The starting design is a 92-residue minibinder that lies against transcription elongation factor Spt5 from the TACK group of archaea. All structures and outcomes described here come from computation, and none has been measured.

Target sequence: MVFFALRVSSGQELSAVRILKARAESLGIPVKSMVFIPRMKGYLFIEADRAHDVSRLVRGVSRVKMLQTDPISFDEIKSMIIKEPEKIVVKAGDIVKIIKGNFKGYQARVLSVVESEKGVTLNLELVGLGKPWEIRLPLEHVRLAESKEVEE

Starting binder sequence: MTFKEAKEILERHNLEDGEETGQEFYFEEEEDGLYFIDESEKETIKSKVLELKEEEEFVSIIVKDEDGIWLEINIMEINGLLAFSVKPIKNQ

Backbone model:
Amino acid sequence: MVFFALRVSSGQELSAVRILKARAESLGIPVKSMVFIPRMKGYLFIEADRAHDVSRLVRGVSRVKMLQTDPISFDEIKSMIIKEPEKIVVKAGDIVKIIKGNFKGYQARVLSVVESEKGVTLNLELVGLGKPWEIRLPLEHVRLAESKEVEE
Amino acid sequence: MTFKEAKEILERHNLEDGEETGQEFYFEEEEDGLYFIDESEKETIKSKVLELKEEEEFVSIIVKDEDGIWLEINIMEINGLLAFSVKPIKNQ
């Protein structure tokens, strides 16, 4: 399997797939597959036999360009995927930002950390709401914003 | 890969997105069938699932979007990340 890397506008990758599918059909260009990895924003990988065919496919398409004419393998796509682990260490008193769920965008103070076989859950108190609201969220739904110093 | 496993892969991706967005990709059951919902872009794209096959390493769905475009979408993981392999198919 050989692929050709495209640069596309972030957040428009699947729209680009639909456009390129229609163009391939209209122009009679043989495309085997298109691979999109949502965490790898702004890229699309076209499985095809010839760089020339991919070049014809993307010519004149707004916000889509061929990154290089050299083909890449599926193993090379795998090696391009770098998922950096986010190791979050939080403790009572830390300030976190909620990044998912109904309270996304709010900050909260960690009241306690509960570890179980299912994972880590945080008991939080929302800040900036004028009343103490306590909620529980998985660790994965927050990011560390501030760490409290013990001496303070 | 089972349909349940594919849903779990989508759910994991939705939870790990650092862009502060909610669900990006999910299935929605409606009265007339199953839909694949793409909210990763500015506009929500809703496609009716016409066929679903559980393959060894991926789930394959054939979908029809609101413009009548048919796609074969393979839902899979590459190095632990959600990936879509989309095959161009002729409208049927």

The binder's sixth strand pairs with a target strand, through backbone hydrogen bonds from binder F84 to target F36 and from binder V86 to target M34. On one side of this pairing, binder I45, D65 and L71 meet the target helix that carries R18 and K21. On the other, binder I78 and L81 reach target I37 and I81, while the binder's first helix rests by target P38 and R39. Each variant is made from the template, the best design so far.

What follows from changing the binder's E to Y at position 16?

The variant scores about level with the template, which stays as it is. In the first helix, binder E16 forms a salt bridge with target R39, whereas the tyrosine packs against that arginine. Hydrogen bonds from the binder's backbone to target K21 also disappear, and the exchange brings no net gain.

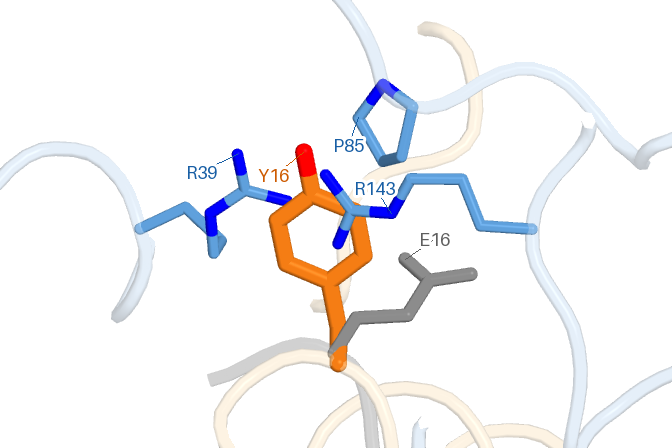
E to Y at position 16, with the old binder overlaid on the new pose, the old side chain in gray, the new one in orange, and target R39, P85 and R143 in blue. Each close-up shows one of several predicted models, with close polar atoms joined by dashes; the text follows the consensus of the predictions, so the two can differ.

How does the binder fare with S to V at position 85?

It scores above the template and takes its place. Binder S85, on the sixth strand, only grazes target S33, M34 and V35, but the valine packs against V35. Valine is nonpolar and well suited to strands, so it probably both covers this hydrophobic neighbor and supports the strand pairing. Elsewhere, binder L71 gains contact with target V17, and the backbone of binder E20 hydrogen-bonds to target K41.

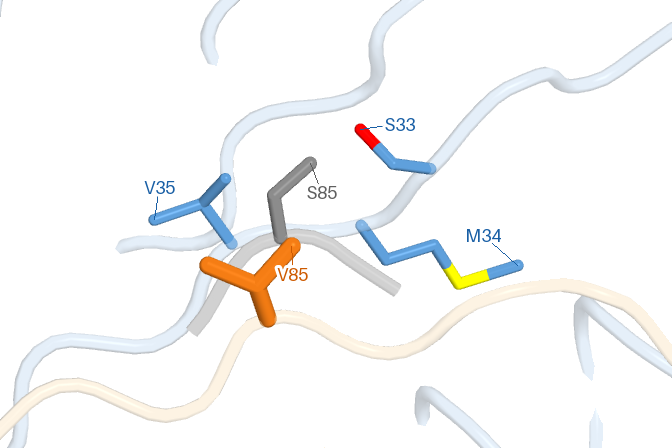
S to V at position 85, beside target S33, M34 and V35.

What is the effect of G to S at position 18?

Predicted binding is essentially unchanged, and the mutation is not kept. Neither residue makes a lasting contact with the target from this binder loop. Binder L81 loses its contact with target K83, at no evident cost.

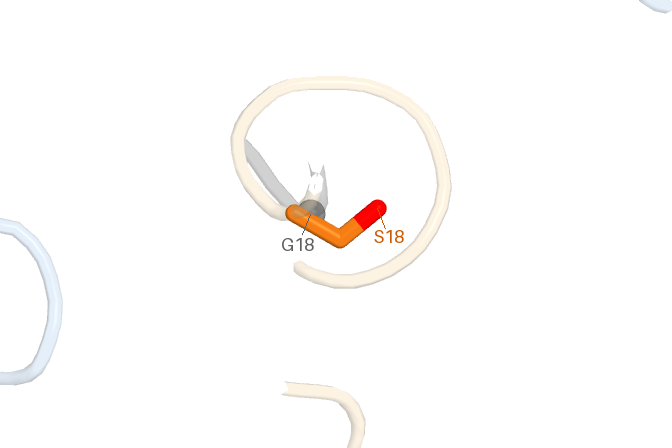
G to S at position 18, with no target residue near enough to be drawn.

What happens when D to Y at position 17 is paired with A to W at position 83?

The pair is superior by the score, and both mutations enter the template. Binder A83 hardly reaches the target, whereas the tryptophan lies against target V35, I37, F74, I77, K78 and I81, a largely nonpolar patch between strand and helix. Binder Y17 still packs against target R39 but gives up the aspartate's salt bridge, and binder S40 gains contact with target G11. Burying the large indole ring is a plausible source of the gain, though neither mutation is tested alone.

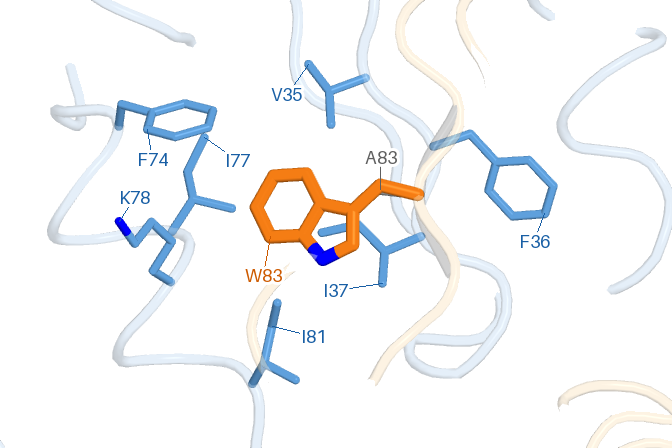
A to W at position 83, among target V35, F36, I37, F74, I77, K78 and I81.

Where does Q to Y at position 23 leave the design?

This mutation is predicted to improve binding, and the variant becomes the template. Binder Q23, on the first strand, touches target G11. The tyrosine keeps that contact, adds packing against target F36 and hydrogen-bonds to the backbone of target E13 and L14. A ring tipped with a hydroxyl seems to suit a site where an aromatic side chain lies near accessible backbone. Nearby, binder F25 loses contact with target F36, while binder E20 and T21 settle against target R39 and P38, respectively.

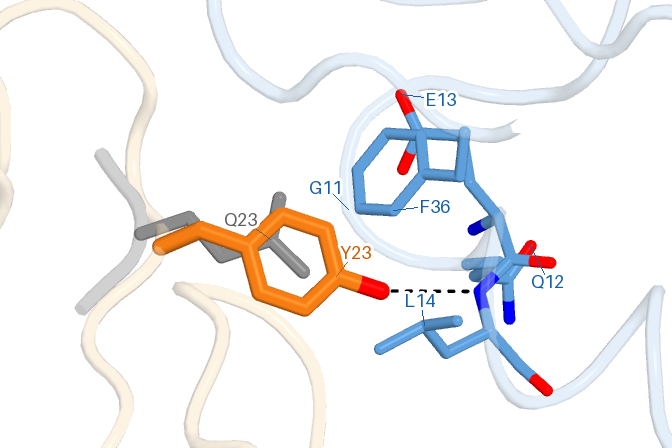
Q to Y at position 23, with target G11, Q12, E13, L14 and F36.

What comes of D to W at position 38 together with L to I at position 82?

The variant scores below the template and is set aside. Binder W38 touches target L14 as the aspartate does, but cannot replace its salt bridge with target R18, and the hydrogen bond from binder S47 to that arginine goes too. Meanwhile, binder L82 rests on target P38, which the differently branched isoleucine only brushes. Either mutation could account for the decline.

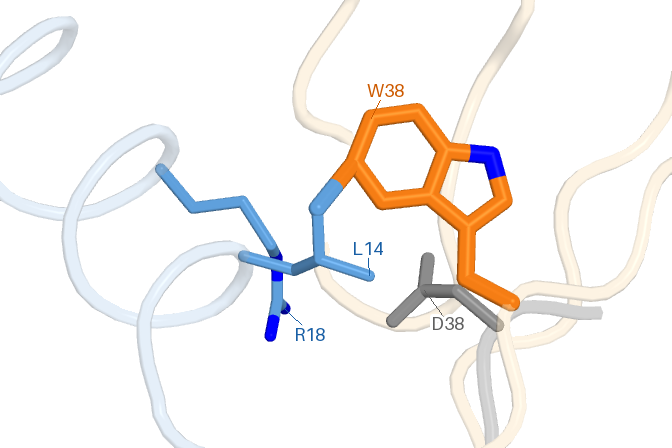
D to W at position 38, next to target L14 and R18.

How do I to D at position 69 and I to F at position 78 perform together?

They are inferior by the score, so neither is carried forward. Binder I69 lies against target R18, while the aspartate loses that contact and scarcely meets target K21. Binder I78 has only a marginal hold on the target in this template, and the phenylalanine packs against target K78. Binder L71 also parts from target V17. Lost packing along the R18 helix may outweigh the new contact, but the two mutations cannot be judged separately.

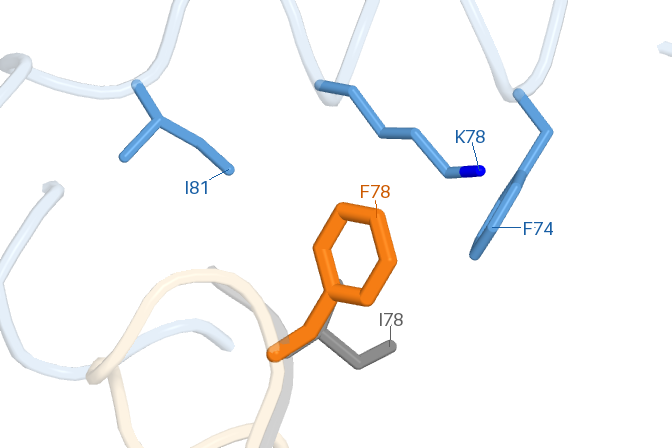
I to F at position 78, near target F74, K78 and I81.

What does L to K at position 71 do?

It is predicted to impair binding severely, and the template keeps its leucine. From the fifth strand, binder L71 fits against target V17, R18 and K21, of which the lysine retains only K21. The likely problem is that the mutation removes nonpolar packing while bringing a positive charge toward an already positive stretch of helix. Binder S40 also loses its contacts with target G11.

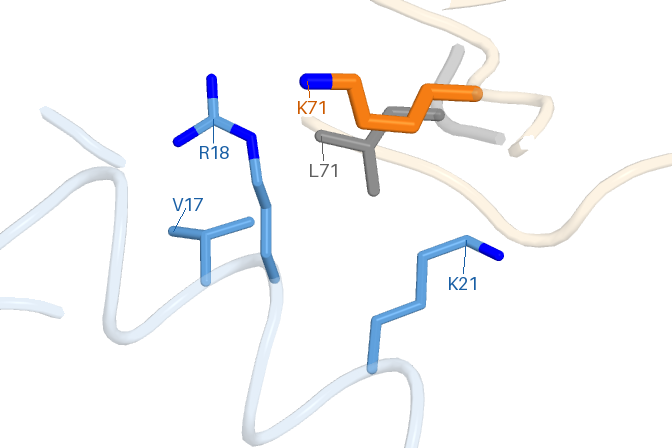
L to K at position 71, with target V17, R18 and K21.

How does the design respond to L to F at position 82?

The variant scores far below the template and is dropped. Where the leucine packs against target P38, the phenylalanine makes only glancing contact with target F36, I37 and P38. The binder's first helix loses contacts too: H13 with target P38, and Y17 with target R39 and E84. Since isoleucine also fails to keep the packing here, the site appears to depend on leucine's shape, with hydrophobicity alone being insufficient.

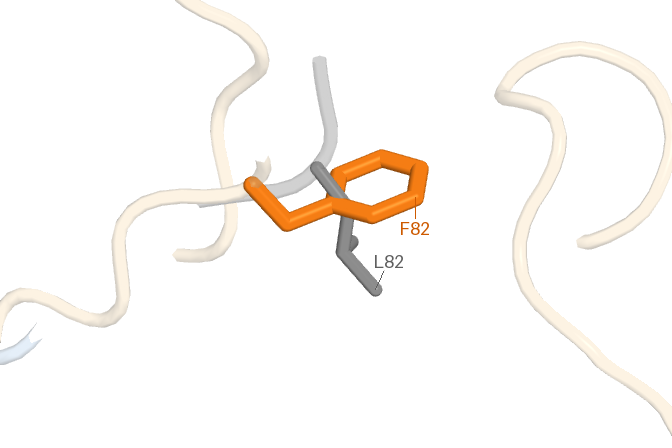
L to F at position 82, with the old binder overlaid on the new pose and no target residue near enough to be drawn.

What results from E to D at position 41 combined with F to H at position 84?

This variant is far inferior by the score, and the template stands. In the template, binder E41 just skims target S10, while binder F84 packs against target F36 and P38 and pairs with the backbone of F36. The variant cannot be placed reliably on the target, so there are no new contacts to interpret. A smaller, more polar ring in the paired strand is a reasonable suspect, although the loop mutation may contribute.

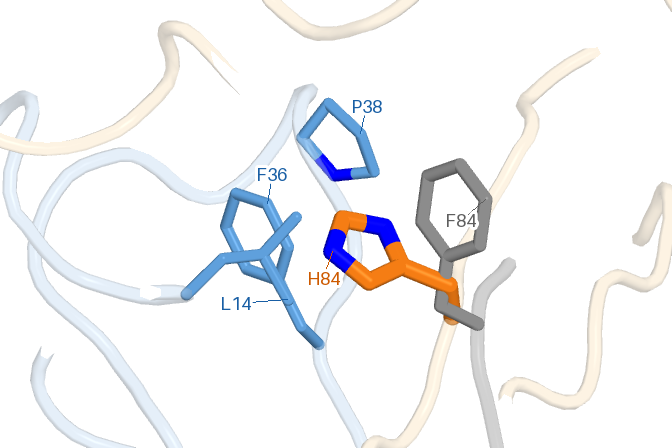
F to H at position 84, with the variant overlaid on the earlier design's pose beside target L14, F36 and P38.

How does I to V at position 69 compare with the template?

The two score about the same, and the isoleucine stays. The valine packs against target R18 just as binder I69 does, which suggests that a slightly smaller nonpolar side chain is enough for this contact.

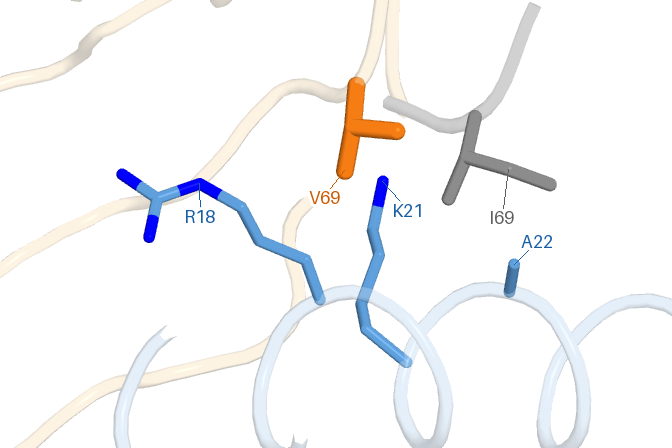
I to V at position 69, near target R18, K21 and A22.

What changes with V to I at position 86?

The variant is neither superior nor inferior by the score, so the valine is retained. Both binder residues touch target V17 and share a backbone hydrogen bond with target M34. The extra carbon seems to be accommodated without benefit, even with a new hydrogen bond from binder N91 to target K21.

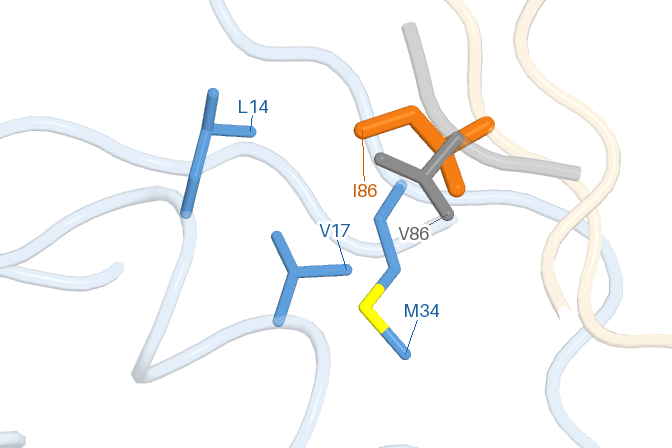
V to I at position 86, with target L14, V17 and M34.

What is the outcome of E to D at position 20 along with K to E at position 42?

Predicted binding holds about steady, and neither mutation is adopted. Binder E20 packs and forms a salt bridge with target R39, whereas D20 makes a backbone hydrogen bond to target K41. Binder K42 touches target S10 and Q12 and hydrogen-bonds to the S10 backbone, while E42 lies against target G11 and Q12. These loops may simply trade comparable contacts, or the two effects may cancel.

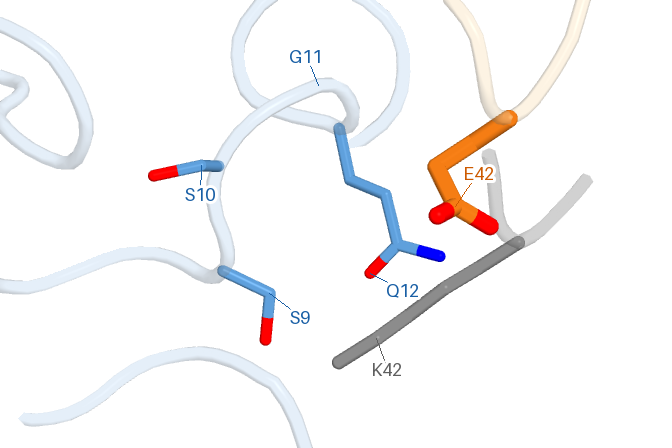
K to E at position 42, beside target S9, S10, G11 and Q12.

How does L to R at position 81 turn out?

It scores on a par with the template, which is left unchanged. Like the leucine, binder R81 packs against target R39 and I81. It adds a salt bridge with target E84, but also places its charge near the positive target R39, which loses its contacts with binder E20. The attraction and the penalties plausibly offset one another.

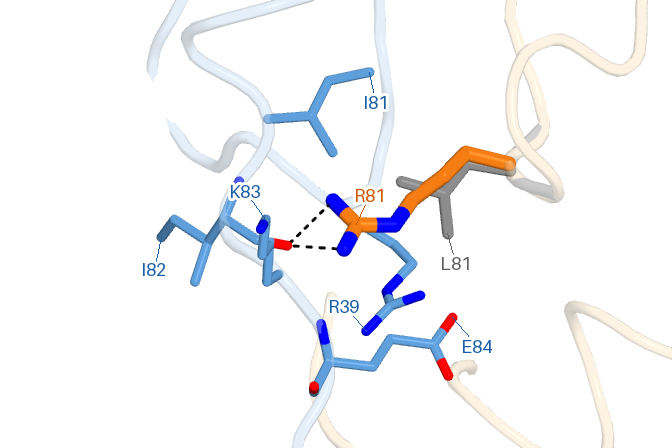
L to R at position 81, among target R39, I81, I82, K83 and E84.

What does I to V at position 45 mean for the design?

It makes little difference to predicted binding and is not kept. Binder I45, on the third strand, touches target S15 and R18, and the shorter valine reaches only R18. Binder Y17 also loses its hydrogen bond to target E84, and binder K42 its contacts with target S10, so these interactions appear dispensable in this setting.

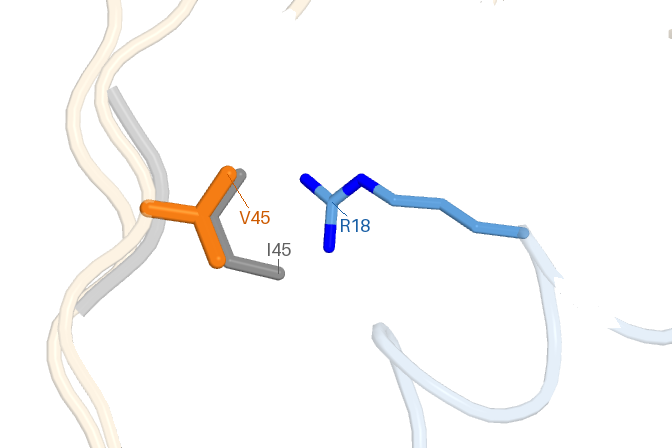
I to V at position 45, with the old binder overlaid on the new pose next to target R18.

The best design overall carries S to V at position 85, D to Y at position 17, A to W at position 83 and Q to Y at position 23. It scores far above the starting design, and its interface is predicted with confidence.

Its sequence is: MTFKEAKEILERHNLEYGEETGYEFYFEEEEDGLYFIDESEKETIKSKVLELKEEEEFVSIIVKDEDGIWLEINIMEINGLLWFVVKPIKNQ

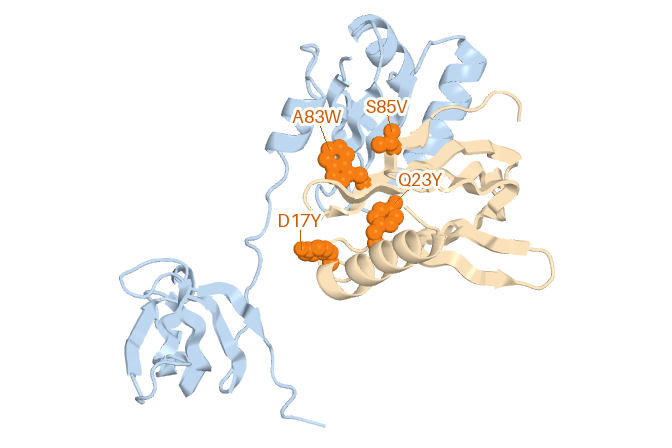
The whole final complex, with the target in pale blue, the binder in pale orange and the side chains that differ from the start as orange spheres.

Against this target, the predictions favor a binder strand that pairs with the backbone of target M34 and F36 and covers the surrounding surface with well-fitted nonpolar side chains. On the binder, that means leucine at 82 against target P38, phenylalanine at 84 against target F36 and P38, valine at 85 against target V35, and valine or isoleucine at 86 against target V17. Tryptophan at binder position 83 covers the patch around target I37 and F74, though its benefit is seen only together with tyrosine at 17.

Along the target helix bearing R18, the predictions favor a binder tyrosine at 23 to reach the backbone of target E13 and L14, leucine at 71, and isoleucine or valine at 45 and 69, with binder D38 and D65 balancing the arginine's charge. The clearest things to avoid in the binder are lysine at 71 and phenylalanine at 82. Histidine at 84, tryptophan at 38, isoleucine at 82 and aspartate at 69 are also suspect, although each is seen only alongside another mutation. The substitutions tried at binder positions 16, 18, 20, 42 and 81 are tolerated but offer no predicted gain in binding.